# Reshaping an antibody Fv against an Alteromonadales cold-shock protein

Target cold-shock protein: MKEEKLMQKKTGIVKWFNAQRGYGFIVSESVDEDIILHHSEIQMDGYRKLNPGDKVTFELDETRKEGISALNVVKI

Starting Fv: VH: QVQLQQSGPELVRPGVSVKISCKGSGHSFTDSDMHWVRQSHVKSLEWIGVIEIKFGLTNYNQRFKGKATMTVDKSSSTAYLELARLTSEDSAIYYCSRLEDEGDFLRLYWGQGTTLTVSS VL: DIMLTQSPLSLPVSLGDQASISCRSSQGFLDDDDELLVEWYLQKPGQSPKLLIYKTSNRLSGVPDRFSGSGSGTDFILKISRVEAEDLGVYYCFQLFNTRLTFGGGTKLEIK

Folding the sequences together gives this model.
Amino acid sequence: MKEEKLMQKKTGIVKWFNAQRGYGFIVSESVDEDIILHHSEIQMDGYRKLNPGDKVTFELDETRKEGISALNVVKI
Amino acid sequence: QVQLQQSGPELVRPGVSVKISCKGSGHSFTDSDMHWVRQSHVKSLEWIGVIEIKFGLTNYNQRFKGKATMTVDKSSSTAYLELARLTSEDSAIYYCSRLEDEGDFLRLYWGQGTTLTVSS
Amino acid sequence: DIMLTQSPLSLPVSLGDQASISCRSSQGFLDDDDELLVEWYLQKPGQSPKLLIYKTSNRLSGVPDRFSGSGSGTDFILKISRVEAEDLGVYYCFQLFNTRLTFGGGTKLEIK
Repeated sequence: MKEEKLMQKKTGIVKWFNAQRGYGFIVSESVDEDIILHHSEIQMDGYRKLNPGDKVTFELDETRKEGISALNVVKI
Repeated sequence: QVQLQQSGPELVRPGVSVKISCKGSGHSFTDSDMHWVRQSHVKSLEWIGVIEIKFGLTNYNQRFKGKATMTVDKSSSTAYLELARLTSEDSAIYYCSRLEDEGDFLRLYWGQGTTLTVSS
Repeated sequence: DIMLTQSPLSLPVSLGDQASISCRSSQGFLDDDDELLVEWYLQKPGQSPKLLIYKTSNRLSGVPDRFSGSGSGTDFILKISRVEAEDLGVYYCFQLFNTRLTFGGGTKLEIK
């Protein structure tokens, strides 16, 4: 029987986000690497953007060869 | 000195596929985003999609999902747009447009265009 | 999706006239401190679009000072204080947000 693993929510701070390119990075104490922040994962209505210093919760996606990315990003 | 060289004009019959190339020059190809845009006499500019080259992040205009496929060969600094199951409605000029960080703004640099004619 | 609506679609002028082209976005940011930024392009026949104005109001180096851009919120205007023959063509407003390029429908500046 496969165990269903719940994705653990992590917290971090937006390092930067470029609203035109639709991506940026999150830094988190629990992860050494900068974490890719893509606009499609930002959970908000309307224009999806975040600002440097914004606090967020997210889940890690470590399956990309190009780097670690964030899923289900919520501003707090 | 950002320069984009697109492949030459294509004249094809309906139902086939075509692959348009866009070769970049200059530094930092992998740091840029490549947009694809088409322009016809009937419709003005239509955005097809974008591929962010370093991380492979794509976004397609919904109208072109299943029609268009964007790829990149990093080693040759060449982006590709493949268009499937062509119809006469796909006749247009296709542009690649490379988004570069100029410091104080992001600037689009445009290829010369590739004319695609789909006729029976 | 965001739409950019340009007006007028055709703008016939005499040389030396002032021209004014409007671009309106269907959406704005919720925060008053955030700005939508547009670019203005001129496309002449057989050419790719050429940038004139970036970040709503900044002229690209080499663009004559008879071109000016302005606007805020969802409303943007390109003005040409004295139209010259080299200014004829189709003007587009562009917006780049969340990877997506959005284009106005174009305004053809032509001799009446």

Binder residues carry H: or L: for the heavy or light chain, and target residues have no prefix. Numbering is sequential along each chain. Every structure and binding effect described here is computed, not measured.

The site spans strands bearing Tyr23, Phe25, Ile36 and His38, the helical His39, and nearby loops. At the start, H:Asp33 and H:Glu52 form salt bridges with Arg21, while H:Phe55 rests on the strands. CDR-L3 pairs its backbone with Ala19 and Gln20, and CDR-L1 meets Tyr47 and Lys49.

Each step makes two replacements in the parent, meaning the best design so far, so its outcome belongs to the pair.

## Step 1: H:Leu106Tyr and L:Asn98Ile

Owing to H:Leu106Tyr and L:Asn98Ile, the complex is predicted to strengthen. In CDR-H3, tyrosine keeps leucine's contacts with Gln20 and Arg21 and adds a hydrogen bond to Asn18. In CDR-L3, isoleucine gives up hydrogen bonds to His39 and the Arg48 backbone, but retains the Ala19 backbone pairing and lies against Ala19, His39, Tyr47 and Lys49. Broader nonpolar contact may repay the lost bonds. Both replacements carry forward.

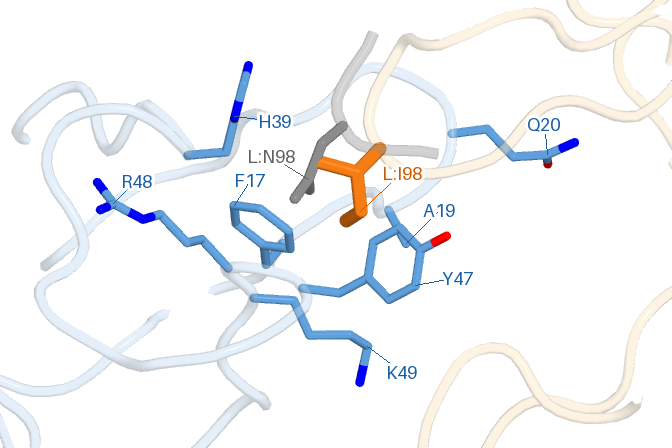
L:Asn98Ile, with the old side chain gray, the new one orange, and target residues including Ala19, His39, Tyr47 and Lys49 blue. The close-ups each come from a single predicted structure, whose polar contacts are dashed; some don't hold up in repeat predictions, and the text doesn't count them.

## Step 2: H:Gly56Leu and H:Tyr106Leu

In the model, H:Gly56Leu and H:Tyr106Leu render the binder stickier toward the target. The CDR-H2 glycine only grazes Arg64, whereas leucine has a side chain to lay against Glu66. Restoring H:Leu106 drops the Asn18 contacts but keeps Gln20 and Arg21, so the Asn18 hydrogen bond appears dispensable. This variant becomes the parent.

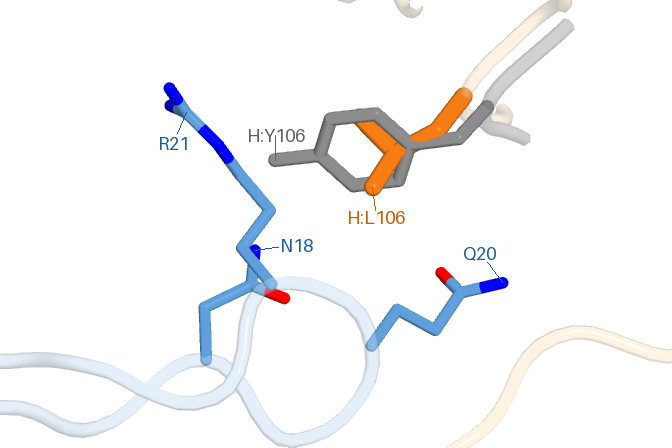
H:Tyr106Leu beside Asn18, Gln20 and Arg21.

## Step 3: L:Leu30Ile and L:Ile98Val

The variant with L:Leu30Ile and L:Ile98Val is predicted to perform far worse than the parent. In CDR-L1, L:Ile30 keeps Tyr47 and adds Lys49. Valine, a carbon shorter than isoleucine, holds the backbone pairing and His39, but both it and L:Phe97 stop packing against Ala19. Poorer coverage of that alanine may contribute to the drop. The parent stays.

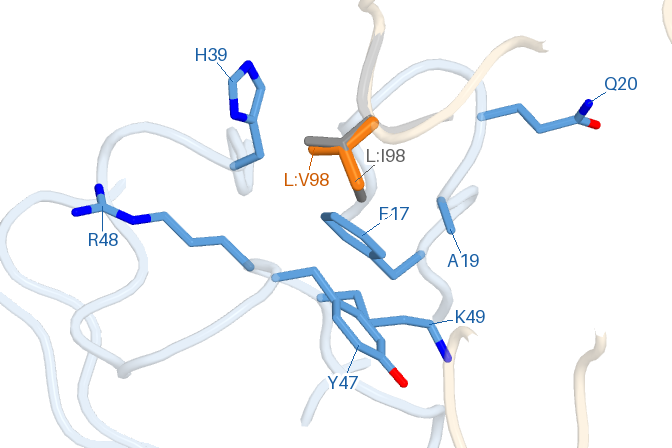
L:Ile98Val among Phe17, Ala19, His39 and Lys49.

## Step 4: H:Asp33Tyr and L:Thr99Phe

With H:Asp33Tyr and L:Thr99Phe, the modelled association seems to deteriorate sharply. In the parent, H:Asp33 of CDR-H1 pairs with the charge of Arg21, and L:Thr99 bonds backbone to backbone with Gln20. The variant cannot be placed reliably, so its contacts are unknown. Lost charge pairing and crowding by the rings are both plausible. Neither replacement is kept.

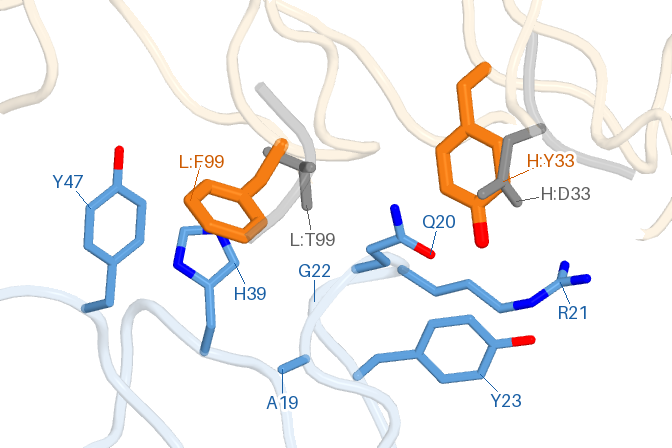
L:Thr99Phe and H:Asp33Tyr with Gln20, Arg21, Tyr23 and His39.

## Step 5: H:Ile53Gln and L:Thr99Gly

Judged against the parent, H:Ile53Gln with L:Thr99Gly confers diminished predicted binding. Neither residue at H:53 touches the target consistently. Glycine preserves the Gln20 backbone bond, and H:Asn59 even gains a hydrogen bond to His39. The contacts do not explain the loss, though glycine might make CDR-L3 too flexible. The parent stands.

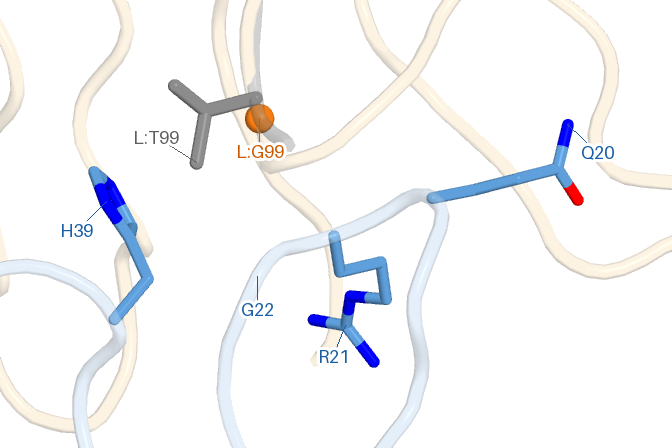
L:Thr99Gly near Gln20, Arg21, Gly22 and His39.

## Step 6: H:Asp31Asn and H:Phe55Tyr

By prediction, H:Asp31Asn and H:Phe55Tyr likely leave complex formation about unchanged. H:31 bonds to Arg21 through its backbone, which asparagine also supplies. Tyrosine reproduces phenylalanine's packing against Tyr23, Phe25, Ile36 and Glu66 and its backbone bond to Arg64, suggesting that the shared ring is what counts. With no gain, the parent is retained.

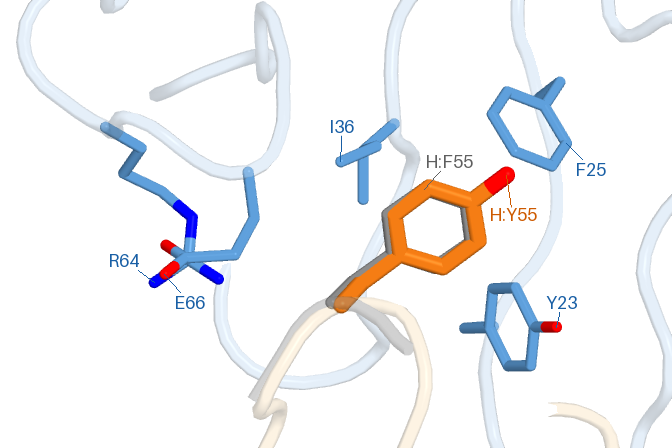
H:Phe55Tyr with Tyr23, Phe25, Ile36, Arg64 and Glu66.

## Step 7: H:Glu52Lys and H:Leu99Gly

Owing to H:Glu52Lys and H:Leu99Gly, the computed complex weakens greatly. Lysine still touches Tyr23, but the Arg21 salt bridge gives way to a hydrogen bond with that residue's backbone. A positive charge beside arginine is probably costly. In CDR-H3, glycine removes a faint Arg21 contact. Elsewhere, H:Leu57 leaves Tyr23 and Ile36, and L:Gln27 loses its hydrogen bond to Tyr47. The pair is dropped.

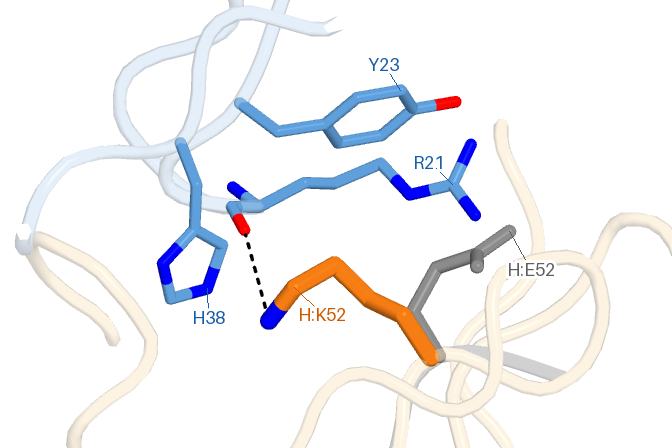
H:Glu52Lys beside Arg21, Tyr23 and His38.

## Step 8: H:Leu56Glu and L:Asp34Trp

H:Leu56Glu and L:Asp34Trp are expected to render the binder less sticky toward the target. Glutamate still reaches Glu66, but now brings negative charges together. In CDR-L1, tryptophan trades the Lys49 salt bridge for contact with Ala19 and Gln20. The added surface apparently fails to offset the poorer electrostatics, and the parent remains.

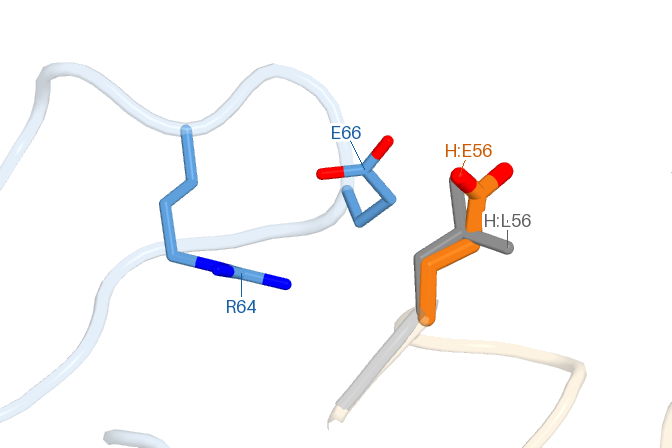
H:Leu56Glu with Arg64 and Glu66.

## Step 9: H:Ser32Pro and H:Leu57Glu

Against the target, the variant with H:Ser32Pro and H:Leu57Glu is predicted to do worse than the parent. Proline, like serine, merely brushes Arg21. H:Leu57 covers Tyr23, Ile36 and His38, whereas glutamate only skims His38 and Arg64, probably because a carboxylate suits this largely nonpolar patch poorly. H:Glu52 also leaves Arg21 and Tyr23 to bond with His38 and His39. Neither replacement carries forward.

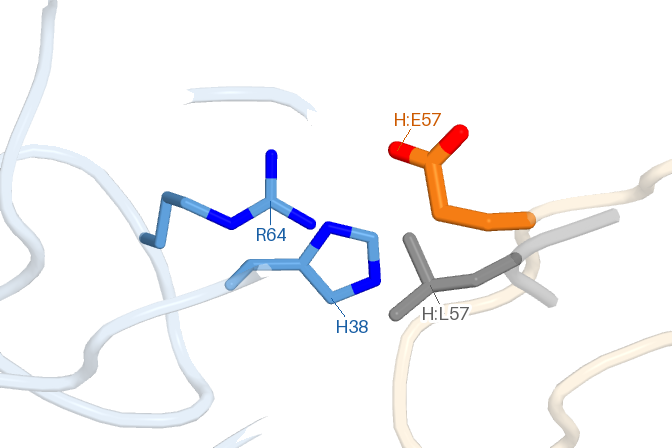
H:Leu57Glu near His38 and Arg64, with the old binder laid onto the new pose.

## Step 10: H:Leu106Asn and L:Ile98Tyr

With H:Leu106Asn and L:Ile98Tyr, predicted association seems to fall off steeply. Asparagine exchanges packing against Gln20 and Arg21 for a hydrogen bond to Gln20. Tyrosine reaches Phe17 and bonds to the Arg48 and Lys49 backbones, but its own backbone pairing with Ala19 disappears, as does the L:Phe97 contact there. The ring may win its new contacts by unseating the loop. The parent is unchanged.

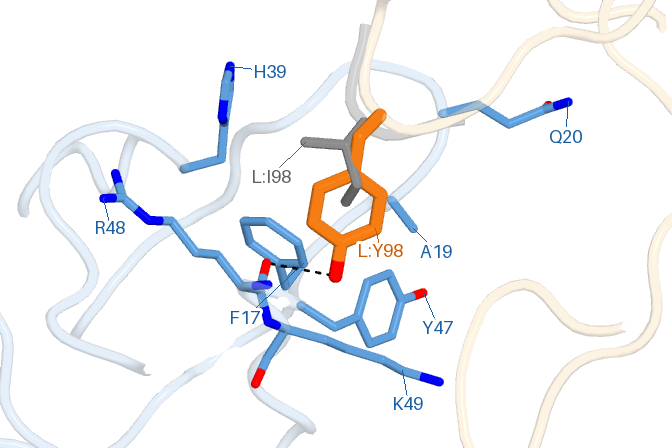
L:Ile98Tyr among Phe17, Ala19, His39, Arg48 and Lys49.

## Step 11: H:Asp31Glu and H:Asp33Trp

Compared with the parent, H:Asp31Glu and H:Asp33Trp confer greatly diminished binding in the model. Both original aspartates engage Arg21, H:31 by its backbone and H:33 by a salt bridge. No trustworthy pose emerges to show what replaces those contacts. As in step 4, an aromatic takes the place of H:Asp33, which implicates that position without isolating it. Both replacements are discarded.

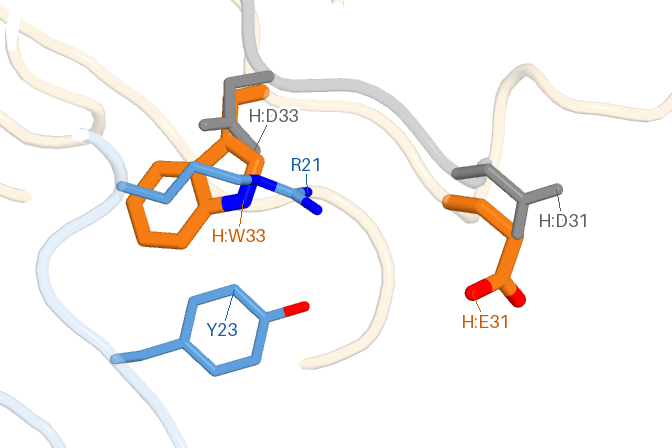
H:Asp33Trp and H:Asp31Glu near Arg21 and Tyr23, with the variant laid onto the parent's pose.

## Step 12: H:Asn59Ser and L:Thr99Ser

H:Asn59Ser and L:Thr99Ser likely favor complex formation, according to the prediction. H:Asn59 in CDR-H2 hardly reaches His39, but serine hydrogen-bonds to it. L:Ser99 also bonds to His39 while preserving the Gln20 backbone pairing. Small hydroxyl side chains seem to let both chains approach the imidazole without crowding. H:Asp33 loses its packing against Arg21 but keeps the salt bridge. This is the new parent.

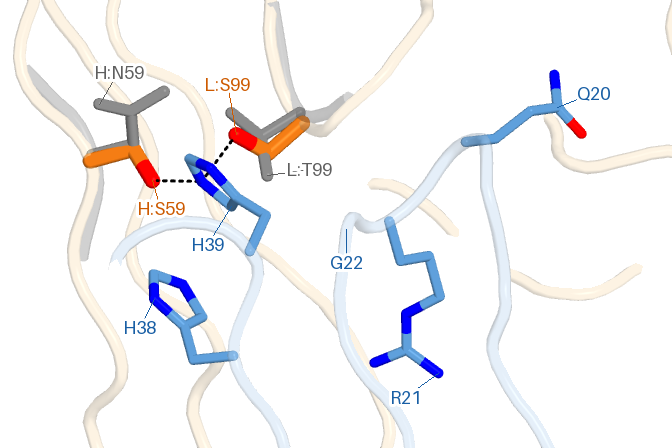
L:Thr99Ser and H:Asn59Ser with Gln20, His38 and His39.

## Step 13: H:Leu56Asn and L:Ile98Asn

Owing to H:Leu56Asn and L:Ile98Asn, the complex is expected to weaken. H:Asn56 makes only glancing contact with Arg64 and Glu66. L:Asn98 adds hydrogen bonds to Gln20, His39 and Arg48, but lacks isoleucine's packing against Ala19 and Lys49. H:Glu52 also loses its Arg21 salt bridge, and H:Phe55 leaves Phe25. Polar groups must shed water to bind, so the extra bonds may yield little. The parent stays.

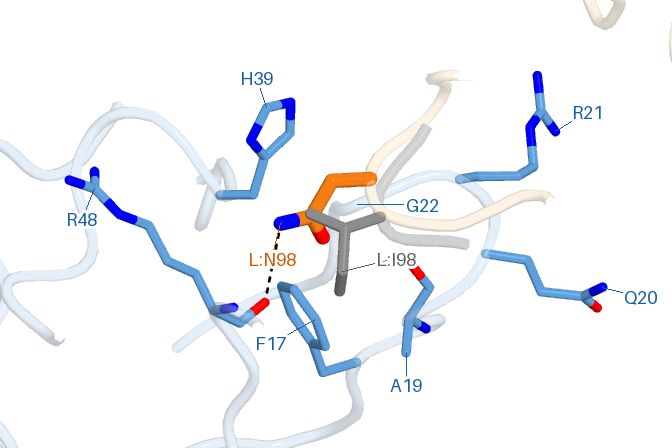
L:Ile98Asn among Ala19, Gln20, Gly22, His39 and Arg48.

## Step 14: L:Leu96Tyr and L:Ser99Gln

As modelled, L:Leu96Tyr and L:Ser99Gln render the binder far less sticky toward the target. Tyrosine replaces packing against Gln20 with a bond to its backbone. Glutamine bonds to Arg21, His38 and His39, but forfeits the Gln20 backbone pairing. Meanwhile H:Ser59 loses its bond to His39, H:Leu106 leaves Arg21, and L:Phe97 leaves Ala19. The larger side chains appear to disturb their neighbors, and neither is kept.

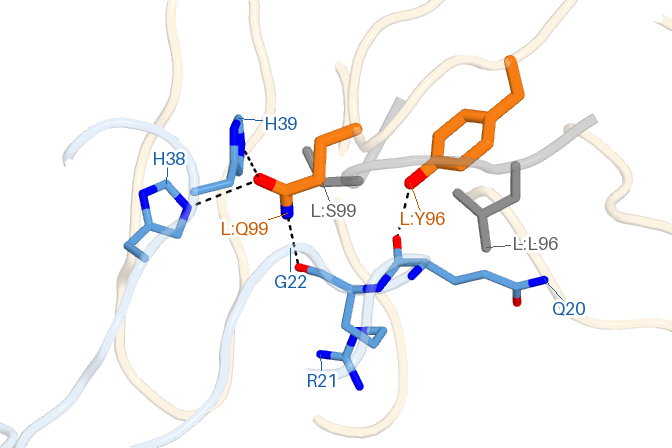
L:Ser99Gln and L:Leu96Tyr with Gln20, Arg21, His38 and His39.

## Step 15: L:Leu30Ile and L:Ile98Tyr

The variant with L:Leu30Ile and L:Ile98Tyr is computed to perform worse than the parent. L:30 loses its marginal touch on Tyr47. This time tyrosine keeps the Ala19 backbone pairing while reaching Phe17 and Arg48, so a broken pairing cannot explain both tyrosine variants. It gives up isoleucine's Lys49 contact, while L:Asp31 loses its salt bridge to Lys49 and L:Gln27 its hydrogen bond to Tyr47. In both variants, the ring's bulk may cost surrounding contacts. The parent stands.

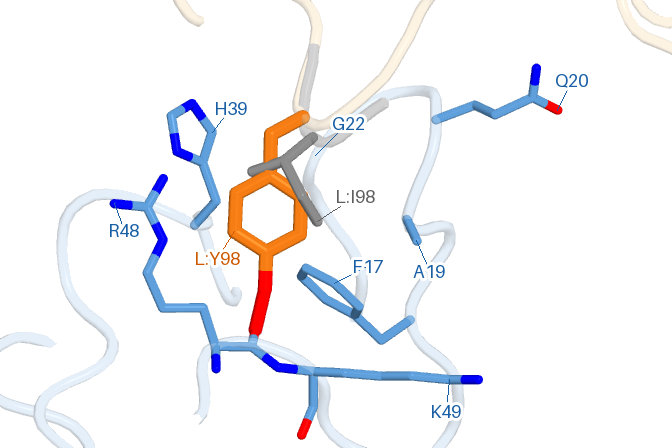
L:Ile98Tyr beside Phe17, Ala19, His39, Arg48 and Lys49.

## The resulting design

The best design comes from step 12. It carries H:Gly56Leu, H:Asn59Ser, L:Asn98Ile and L:Thr99Ser, has a confidently modelled interface, and is predicted to bind far better than the start.

Final Fv: VH: QVQLQQSGPELVRPGVSVKISCKGSGHSFTDSDMHWVRQSHVKSLEWIGVIEIKFLLTSYNQRFKGKATMTVDKSSSTAYLELARLTSEDSAIYYCSRLEDEGDFLRLYWGQGTTLTVSS VL: DIMLTQSPLSLPVSLGDQASISCRSSQGFLDDDDELLVEWYLQKPGQSPKLLIYKTSNRLSGVPDRFSGSGSGTDFILKISRVEAEDLGVYYCFQLFISRLTFGGGTKLEIK

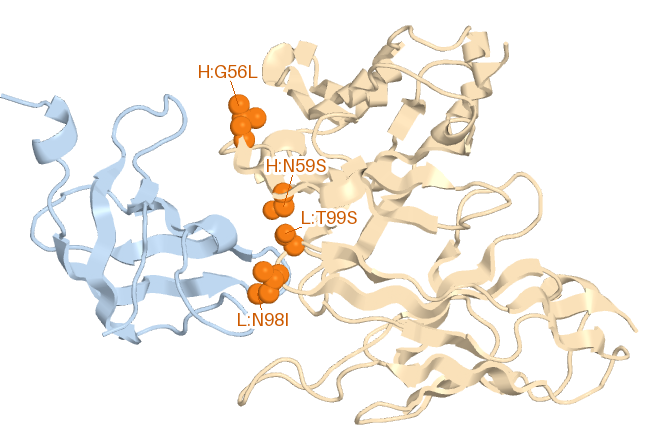
The whole final complex, with the target pale blue, the binder pale orange, and side chains that differ from the start as orange spheres.

## What this target wants

Because the replacements come in pairs, preferences at single positions are inferences. The predictions favor acids facing the target's basic loop residues: H:Asp33 and H:Glu52 at Arg21, and L:Asp31 and L:Asp34 at Lys49. On the strands, they favor an aromatic at H:55, either phenylalanine or tyrosine, and leucine at H:57. Leucine also suits H:56 against Glu66 and H:106 against Gln20 and Arg21.

CDR-L3 fares best with its backbone paired to Ala19 and Gln20, and with L:Phe97 and L:Ile98 covering Ala19 and Lys49. His39 appears best served by small hydroxyl partners, the serines at H:59 and L:99.

The predictions argue against aromatics at H:33, lysine at H:52, and glutamate at H:56 or H:57. They also disfavor variants with valine, asparagine or tyrosine at L:98, and with glycine or a large residue at L:99. Above all, they count against new hydrogen bonds gained at the expense of the surrounding salt bridges, packing and backbone pairing.